# A nanobody against a Rhizobium DUF2249 protein

The site on this DUF2249 domain-containing protein from Rhizobium poses a problem of mixed chemistry. Across its helices and a loop, aliphatic and aromatic side chains lie beside histidines, acids and arginine, so a nanobody has to cover greasy surface without stranding polar groups. Nothing here is measured: every structure and every effect is a prediction.

Target: MTVVEDHILKLDVREIPRVERHPRIFGMLNSLLPDYQLILTVDHDPVPLYYHLEMHYDGMFGWEYLSRGPEIWEVRIRRKKHEGCNCNCGGGH

Starting nanobody: QVQLVESGGGLVQPGGSLRLSCAASGSISDINVRGWYRQAPGKQRELVAHIFSNGNTKYADSVKGRFTISRDNAKNTVYLQMNSLKPEDTAVYYCNERRFTGEEFRLLRGPGEESWGQGTQVTVSS

A model of the two together, with the target as the first chain:
Amino acid sequence: MTVVEDHILKLDVREIPRVERHPRIFGMLNSLLPDYQLILTVDHDPVPLYYHLEMHYDGMFGWEYLSRGPEIWEVRIRRKKHEGCNCNCGGGH
Amino acid sequence: QVQLVESGGGLVQPGGSLRLSCAASGSISDINVRGWYRQAPGKQRELVAHIFSNGNTKYADSVKGRFTISRDNAKNTVYLQMNSLKPEDTAVYYCNERRFTGEEFRLLRGPGEESWGQGTQVTVSS
Repeated sequence: MTVVEDHILKLDVREIPRVERHPRIFGMLNSLLPDYQLILTVDHDPVPLYYHLEMHYDGMFGWEYLSRGPEIWEVRIRRKKHEGCNCNCGGGH
Repeated sequence: QVQLVESGGGLVQPGGSLRLSCAASGSISDINVRGWYRQAPGKQRELVAHIFSNGNTKYADSVKGRFTISRDNAKNTVYLQMNSLKPEDTAVYYCNERRFTGEEFRLLRGPGEESWGQGTQVTVSS
């Protein structure tokens, strides 16, 4: 049994004016805690958002399509945990 | 209009190496992603590697550690170094560019504009 509602935020931007989508989406993404996710619903393939994340957030987010249109697109954007121990963890804790 | 020209394909034995090149001509865009896709007979085209305008790279799991994408901005050319080639790497390799205006990118509009090369055959056979 998995309880995931506390780790999932949802945003449907289809009814939001286009100029407001960027600040709304990034506002939610920047507030995600590690292991939390945003499920985004849009009316088009959100390729520019994917490229923003890959170019500017240095792998901080995972990306998974849940629905690939043609009319309704859904993507899961997961805030990754801090990466594991760096090299040369000299026995410390 | 942007044109992409691939070169460097050919026939190679398993374990061998090839270096593909993709030269672009046309308008310069500050926001672009260049990359390589491949299509084997009877299969769908699949991503091999991307290089973003800021230098970040992404690879398909099947080629990680064997293939390296790089770019030379002075020549407007992207390279794919393919090492440790396997028969399953046999395909037509296509280079691709997707580009955005600053407004498109900032406003998260549409897919941008996309250009494809004509493809270059890579055959890995013993």

Residues are numbered sequentially along each chain, without an antibody numbering scheme. All substitutions are in the binder, and each round is compared with the reference, the best design so far. The first reference is the starting nanobody, which the model cannot place on the target with confidence.

## The CDR2 and CDR3 loops

Once S53M in CDR2 and F105L in CDR3 are made, the predicted interaction is undermined. Neither this variant nor its parent has a reliable placement, so there are no contacts to explain the loss, and the starting design stays.

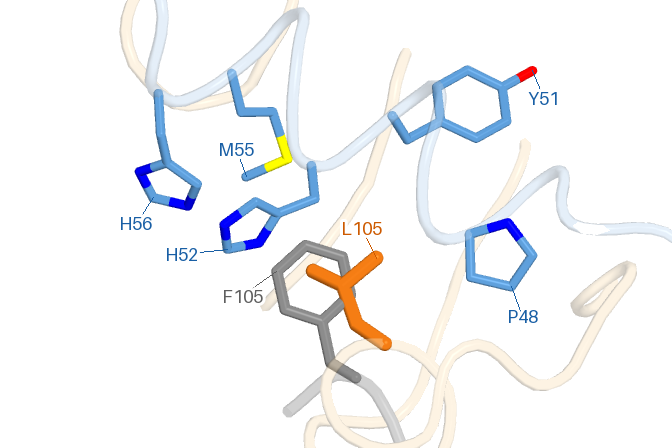
F105L near target Pro48, Tyr51, His52 and Met55, with the old side chain gray, the new one orange and target residues blue. Only one of the repeated predictions is pictured each time, with dashes for its possible hydrogen bonds; only those that persist from model to model count as bonds in the text.

The modelled interaction of the F52L variant gains strength over the reference. A credible complex now appears, with CDR2's Leu52 resting on Tyr51, Glu54 and Met55 of a target helix. I infer that leucine fits this surface more easily than a rigid ring does. F52L is carried forward.

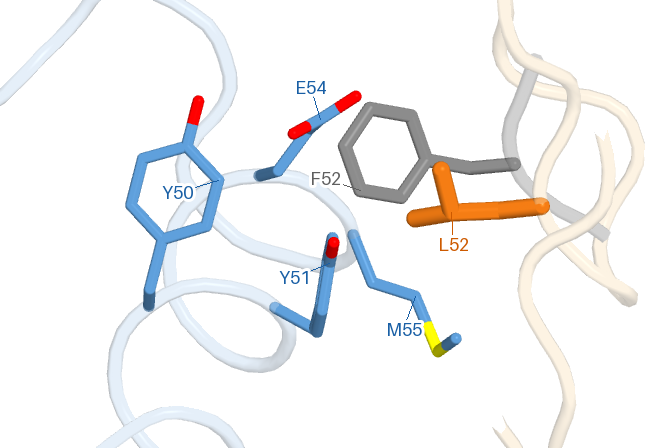
F52L beside target Tyr50, Tyr51, Glu54 and Met55.

Per the model, L52V with E104I probably impairs recognition severely. The complex is no longer well defined. Valine may be too short to reach the helix as Leu52 does, but CDR3's Glu104, which only grazes target Pro48, changes too, so the blame cannot be assigned.

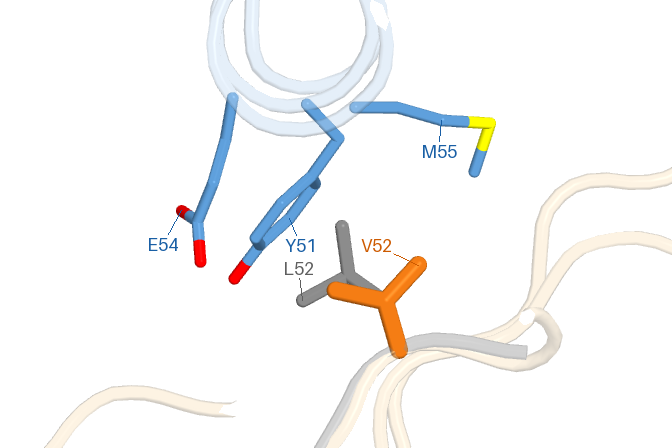
L52V laid onto the earlier design's pose, with target Tyr51, Glu54 and Met55.

Predicted affinity after L107D and G110K, both in CDR3, stands far below that of the reference. Beforehand, Leu107 lies against target Val19, and Gly110 skims target His44, Asp45 and Pro48. The variant has no dependable placement, leaving it unclear which new charge, or added bulk at 110, does the harm.

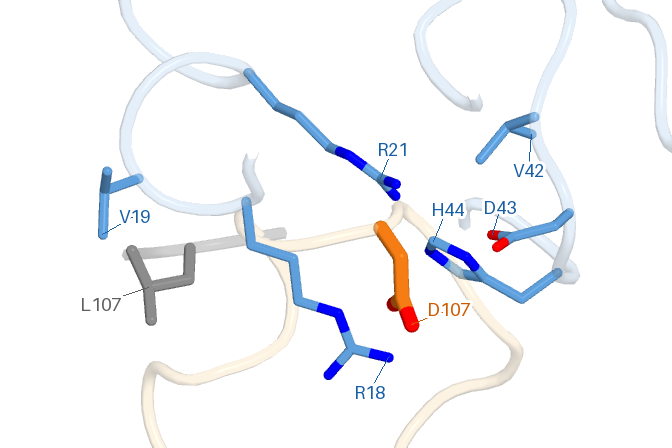
L107D laid onto the earlier design's pose, near target Arg18, Val19 and Arg21.

## Around target Pro48, Tyr51 and Met55

Variant S53F, in CDR2, brings a computed gain in affinity. Ser53 hardly reaches target Met55, whereas phenylalanine settles against it. Methionine's flexible, polarizable side chain is a good partner for an aromatic ring, which plausibly explains the gain. This becomes the reference.

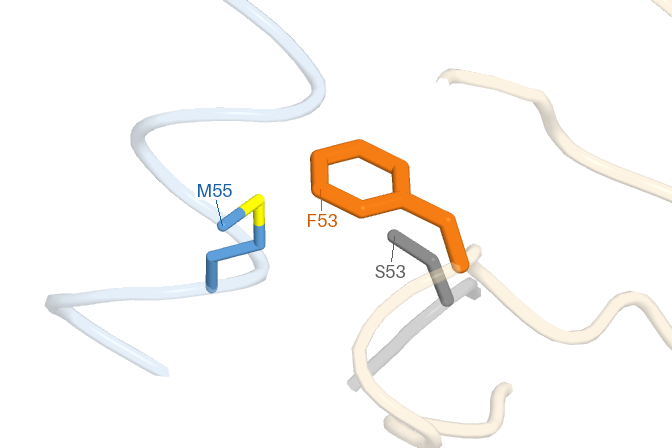
S53F beside target Met55.

With V33I and F105H, the predicted grip on the target loosens drastically. In the reference, CDR1's Val33 touches target Tyr51, while Phe105 lies against target Pro48, Tyr51, His52 and Met55 and hydrogen bonds to that histidine through its backbone. No convincing complex survives. A smaller, polar ring may serve this largely nonpolar patch poorly, though the two changes are not separated.

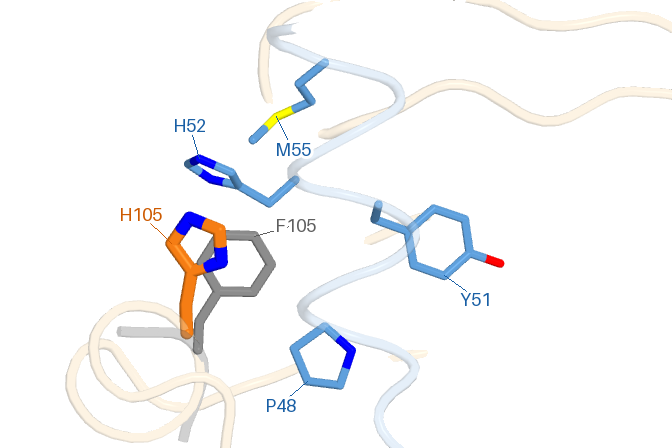
F105H among target Pro48, Tyr51, His52 and Met55.

Once L52F restores the original ring, the modelled interaction is weakened. Phenylalanine meets the same target residues as leucine, Tyr51, Glu54 and Met55, but its neighbors rearrange. Binder His50 loses target Glu54 and binder Phe100 leaves target Val47, while binder Asn56 and Arg98 pick up contacts. The ring seems to fit only by disturbing its surroundings, and leucine stays.

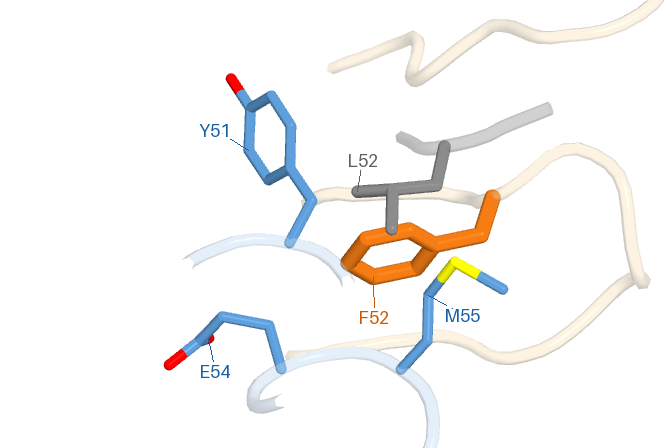
L52F against target Tyr51, Glu54 and Met55.

The interaction predicted for the G110F variant loses strength against the reference. The backbone of Gly110 hydrogen bonds to target His44; phenylalanine gives up that bond and merely brushes target His44, Asp45 and Pro48. Binder Arg109 takes over a bond to His44 and binder Pro111 gains packing, but binder Phe100 again leaves target Val47. The loop apparently shifts without seating the new ring.

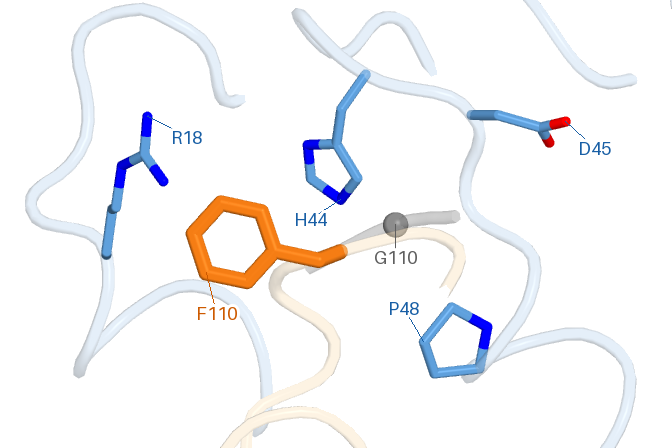
G110F near target Arg18, His44, Asp45 and Pro48.

Per the model, V33I paired with F105L probably impairs recognition badly. The variant cannot be placed reliably, so neither Val33's contact with target Tyr51 nor Phe105's broad patch can be traced. Leucine preserves hydrophobicity, so if position 105 is responsible, the ring's size and shape matter too.

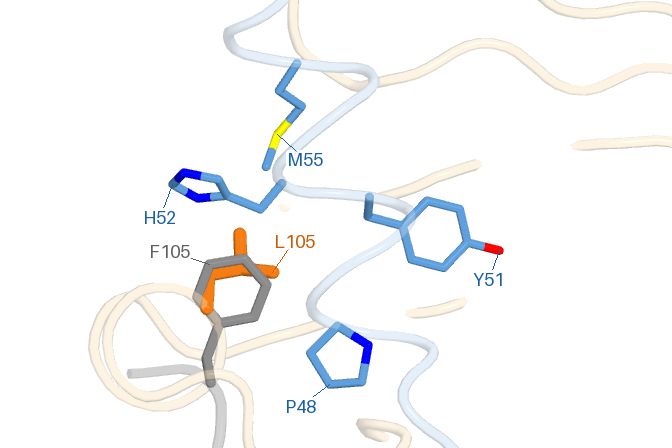
F105L among target Pro48, Tyr51, His52 and Met55.

## CDR3 beside target Arg18 and His22

Computed affinity after V33I and L107Y stands about level with that of the reference, which is retained. Ile33 still touches target Tyr51, and Tyr107 lies on target Val19 as leucine does. Since isoleucine is tolerated here, suspicion for the two earlier V33I losses falls mainly on replacing Phe105.

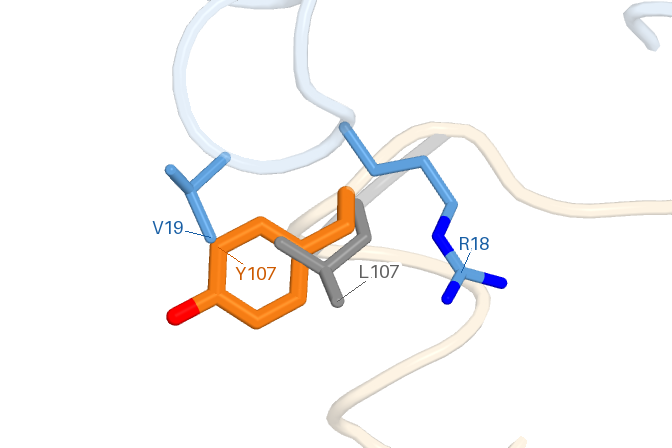
L107Y beside target Arg18 and Val19.

Variant L107E with R109Y shows a predicted gain in affinity. Binder Arg109 sits against target Arg18, positive charge beside positive charge, and tyrosine keeps the contact without the repulsion. Glu107 trades leucine's packing on target Val19 for glancing contact with target Arg18, Val19 and Arg21. Both changes plausibly suit an arginine-rich edge, though neither is tested alone. The pair is carried forward.

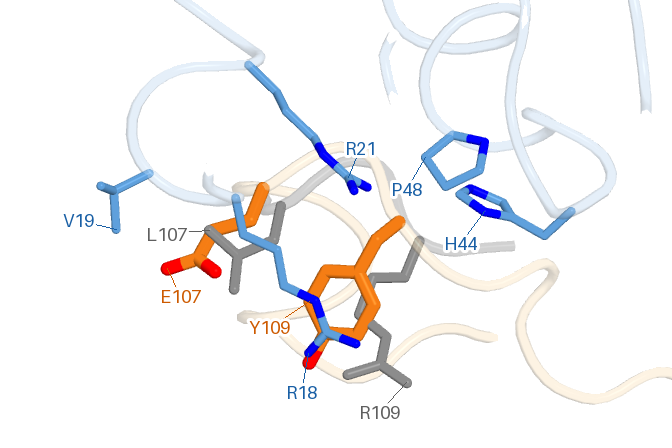
R109Y and L107E near target Arg18, Val19, Arg21 and His44.

The modelled grip of the L108K variant loosens sharply. CDR3's Leu108 nestles among target His22, Phe26, Pro48, Leu49 and His52. Lysine reaches the same residues, but the backbone hydrogen bonds from binder Phe105 to target His52 and from binder Gly110 to target His44 vanish. Burying a charge in this largely nonpolar pocket is the likely cost.

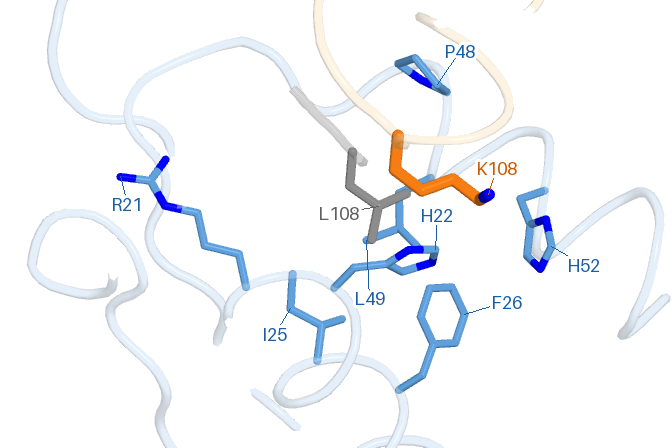
L108K among target His22, Phe26, Pro48, Leu49 and His52.

Once Y109Q is made, the predicted interaction is essentially preserved. Glutamine rests on target Arg18 just as tyrosine does. An aromatic ring therefore looks dispensable here, consistent with the earlier benefit coming partly from removing a positive charge. The reference keeps Tyr109.

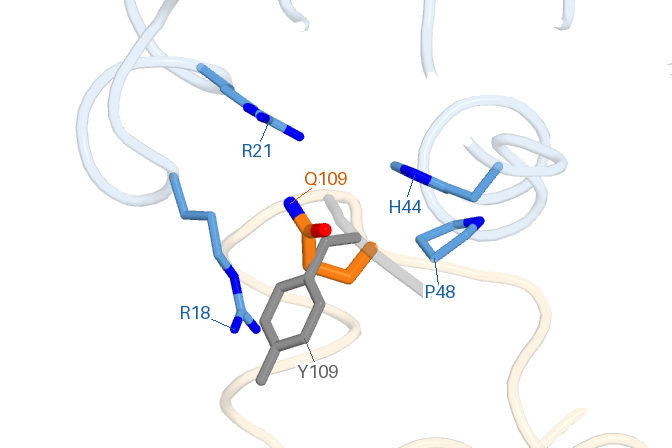
Y109Q near target Arg18, Arg21 and His44.

The interaction computed for the R106S and P111T variant keeps roughly the strength of the reference. At CDR3 position 106, arginine and serine alike only graze target His22. Thr111 lies against target Asp45 and Val47, which proline scarcely reaches, yet no net benefit follows. Both positions look peripheral, and the pair is not adopted.

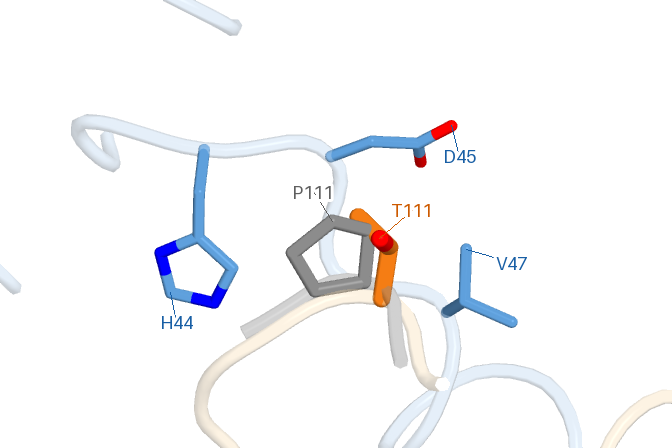
P111T beside target His44, Asp45 and Val47.

## From target Glu54 to the His44 loop

Per the model, H50F in CDR2 probably leaves recognition intact. Histidine's hydrogen bond to target Glu54 goes, but phenylalanine packs against target Tyr50, Tyr51 and Glu54, and binder Lys58 forms a salt bridge with that glutamate. Binder Leu52 loses touch with Glu54, and binder Asn56 moves its hydrogen bond from the backbone of Glu54 to that of target Met55. The exchanges seem to cancel, and His50 stays.

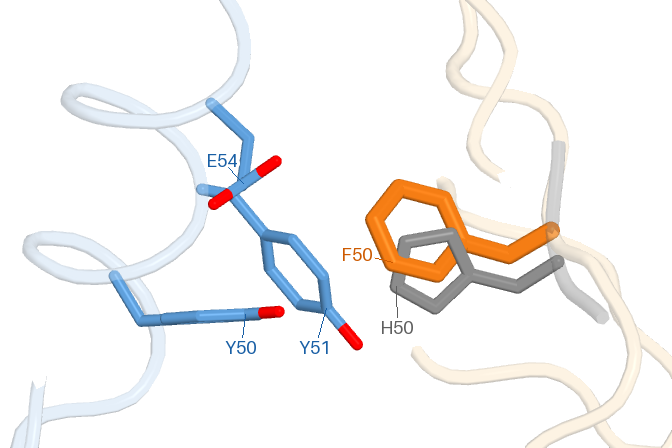
H50F against target Tyr50, Tyr51 and Glu54.

Predicted affinity after L52Y and E107G stands below that of the reference. Tyr52 keeps leucine's partners on the target, Tyr51, Glu54 and Met55, but binder His50 and Asn56 lose their bonds to Glu54, while Asn56 and binder Arg98 find other contacts. Gly107 forfeits glutamate's light touch on the arginine-rich edge. The resemblance to L52F implicates the ring, although glycine may contribute.

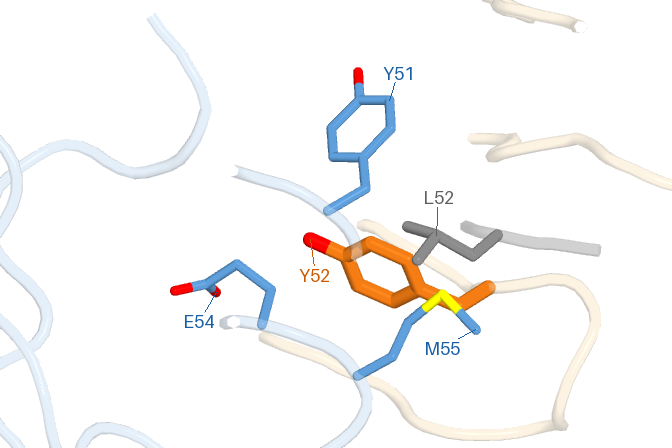
L52Y against target Tyr51, Glu54 and Met55.

Variant F100L with P111F, both in CDR3, gives a large computed loss in affinity. In the reference, Phe100 covers target Val47, Pro48 and Tyr51, while Pro111 is at the fringe of target His44, Asp45 and Val47. The variant has no trustworthy placement. Shrinking a well-packed ring, crowding the loop, or both could be responsible.

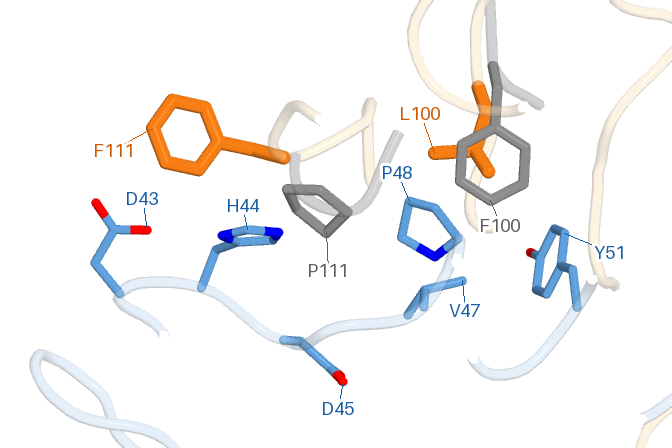
F100L and P111F near target His44, Asp45, Val47, Pro48 and Tyr51.

With L108S and Y109M, the expected grip on the target loosens. Ser108 hydrogen bonds to target His22 and still touches target Leu49, but no longer reaches target Phe26, Pro48 or His52. Met109 lies on target Arg21, where tyrosine lies on Arg18. A partly emptied pocket is my preferred explanation, though methionine's share is unknown.

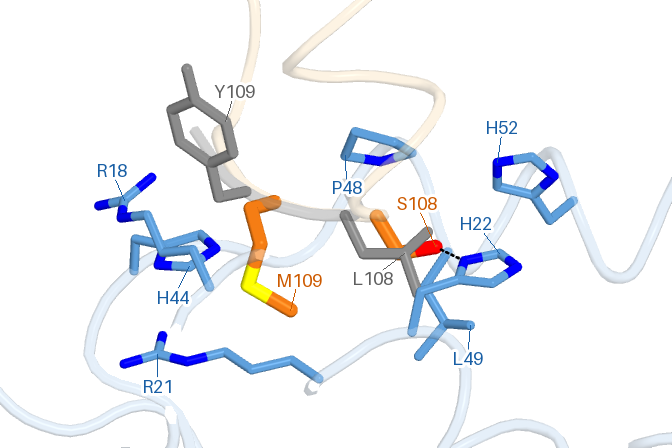
L108S and Y109M near target Arg18, Arg21, His22 and Leu49.

Once G110Y and P111T are made, the predicted interaction is strengthened. Glycine's bond to target His44 gives way to a backbone-to-backbone hydrogen bond between Tyr110 and target Asp45, and the ring covers target Asp45, Val47 and Pro48. Thr111 loses even proline's faint contacts. Binder Tyr109 gains target His44, and binder Arg98 leaves target Val47 and hydrogen bonds to target Tyr51. Since G110F alone is unfavorable, replacing proline may free the loop to seat a ring, or the tyrosine hydroxyl may matter. Both substitutions are kept.

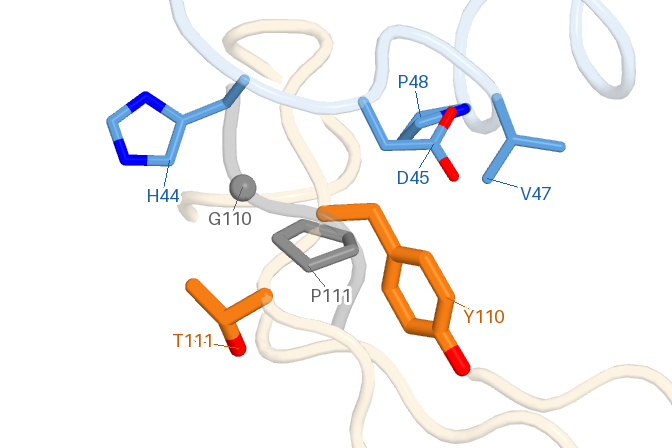
G110Y and P111T beside target His44, Asp45, Val47 and Pro48.

## What this target wants

The best design carries F52L, S53F, L107E, R109Y, G110Y and P111T. Its modelled interface is confident, and its predicted binding is far better than that of the start.

Final nanobody: QVQLVESGGGLVQPGGSLRLSCAASGSISDINVRGWYRQAPGKQRELVAHILFNGNTKYADSVKGRFTISRDNAKNTVYLQMNSLKPEDTAVYYCNERRFTGEEFRELYYTGEESWGQGTQVTVSS

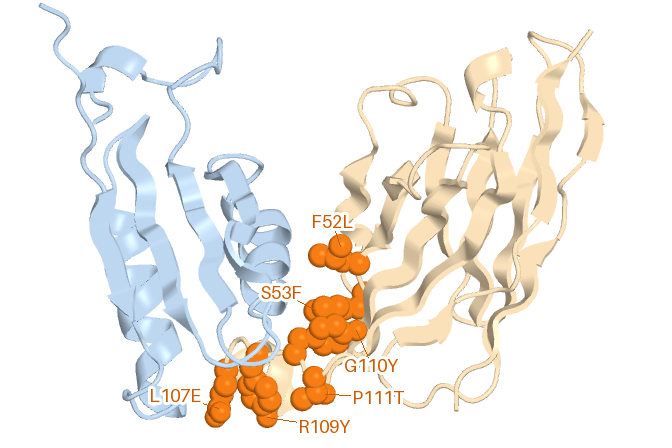
The whole final complex, with the target pale blue, the binder pale orange and side chains that differ from the start as orange spheres.

The predictions favor a hydrophobic core built from CDR3. Binder Leu108 fills the pocket lined by target His22, Phe26, Pro48, Leu49 and His52, while binder Phe100 and Phe105 flank target Pro48 and Tyr51. The evidence is most direct for Leu108, since the two rings are only ever replaced alongside another change. In CDR2, the model prefers leucine at 52 against target Tyr51, Glu54 and Met55, and phenylalanine at 53 on that methionine.

At the edges, it favors a neutral residue at binder position 109 beside target Arg18, with glutamate at 107, and Tyr110 together with Thr111 at the target's Asp45 loop. Binder positions 33, 50 and 106 appear more forgiving.

The predictions argue against a charged or small polar residue at binder position 108, a ring or possibly a shorter side chain at 52, a positive charge at 109, phenylalanine at 110 while Pro111 remains, and giving up either core phenylalanine.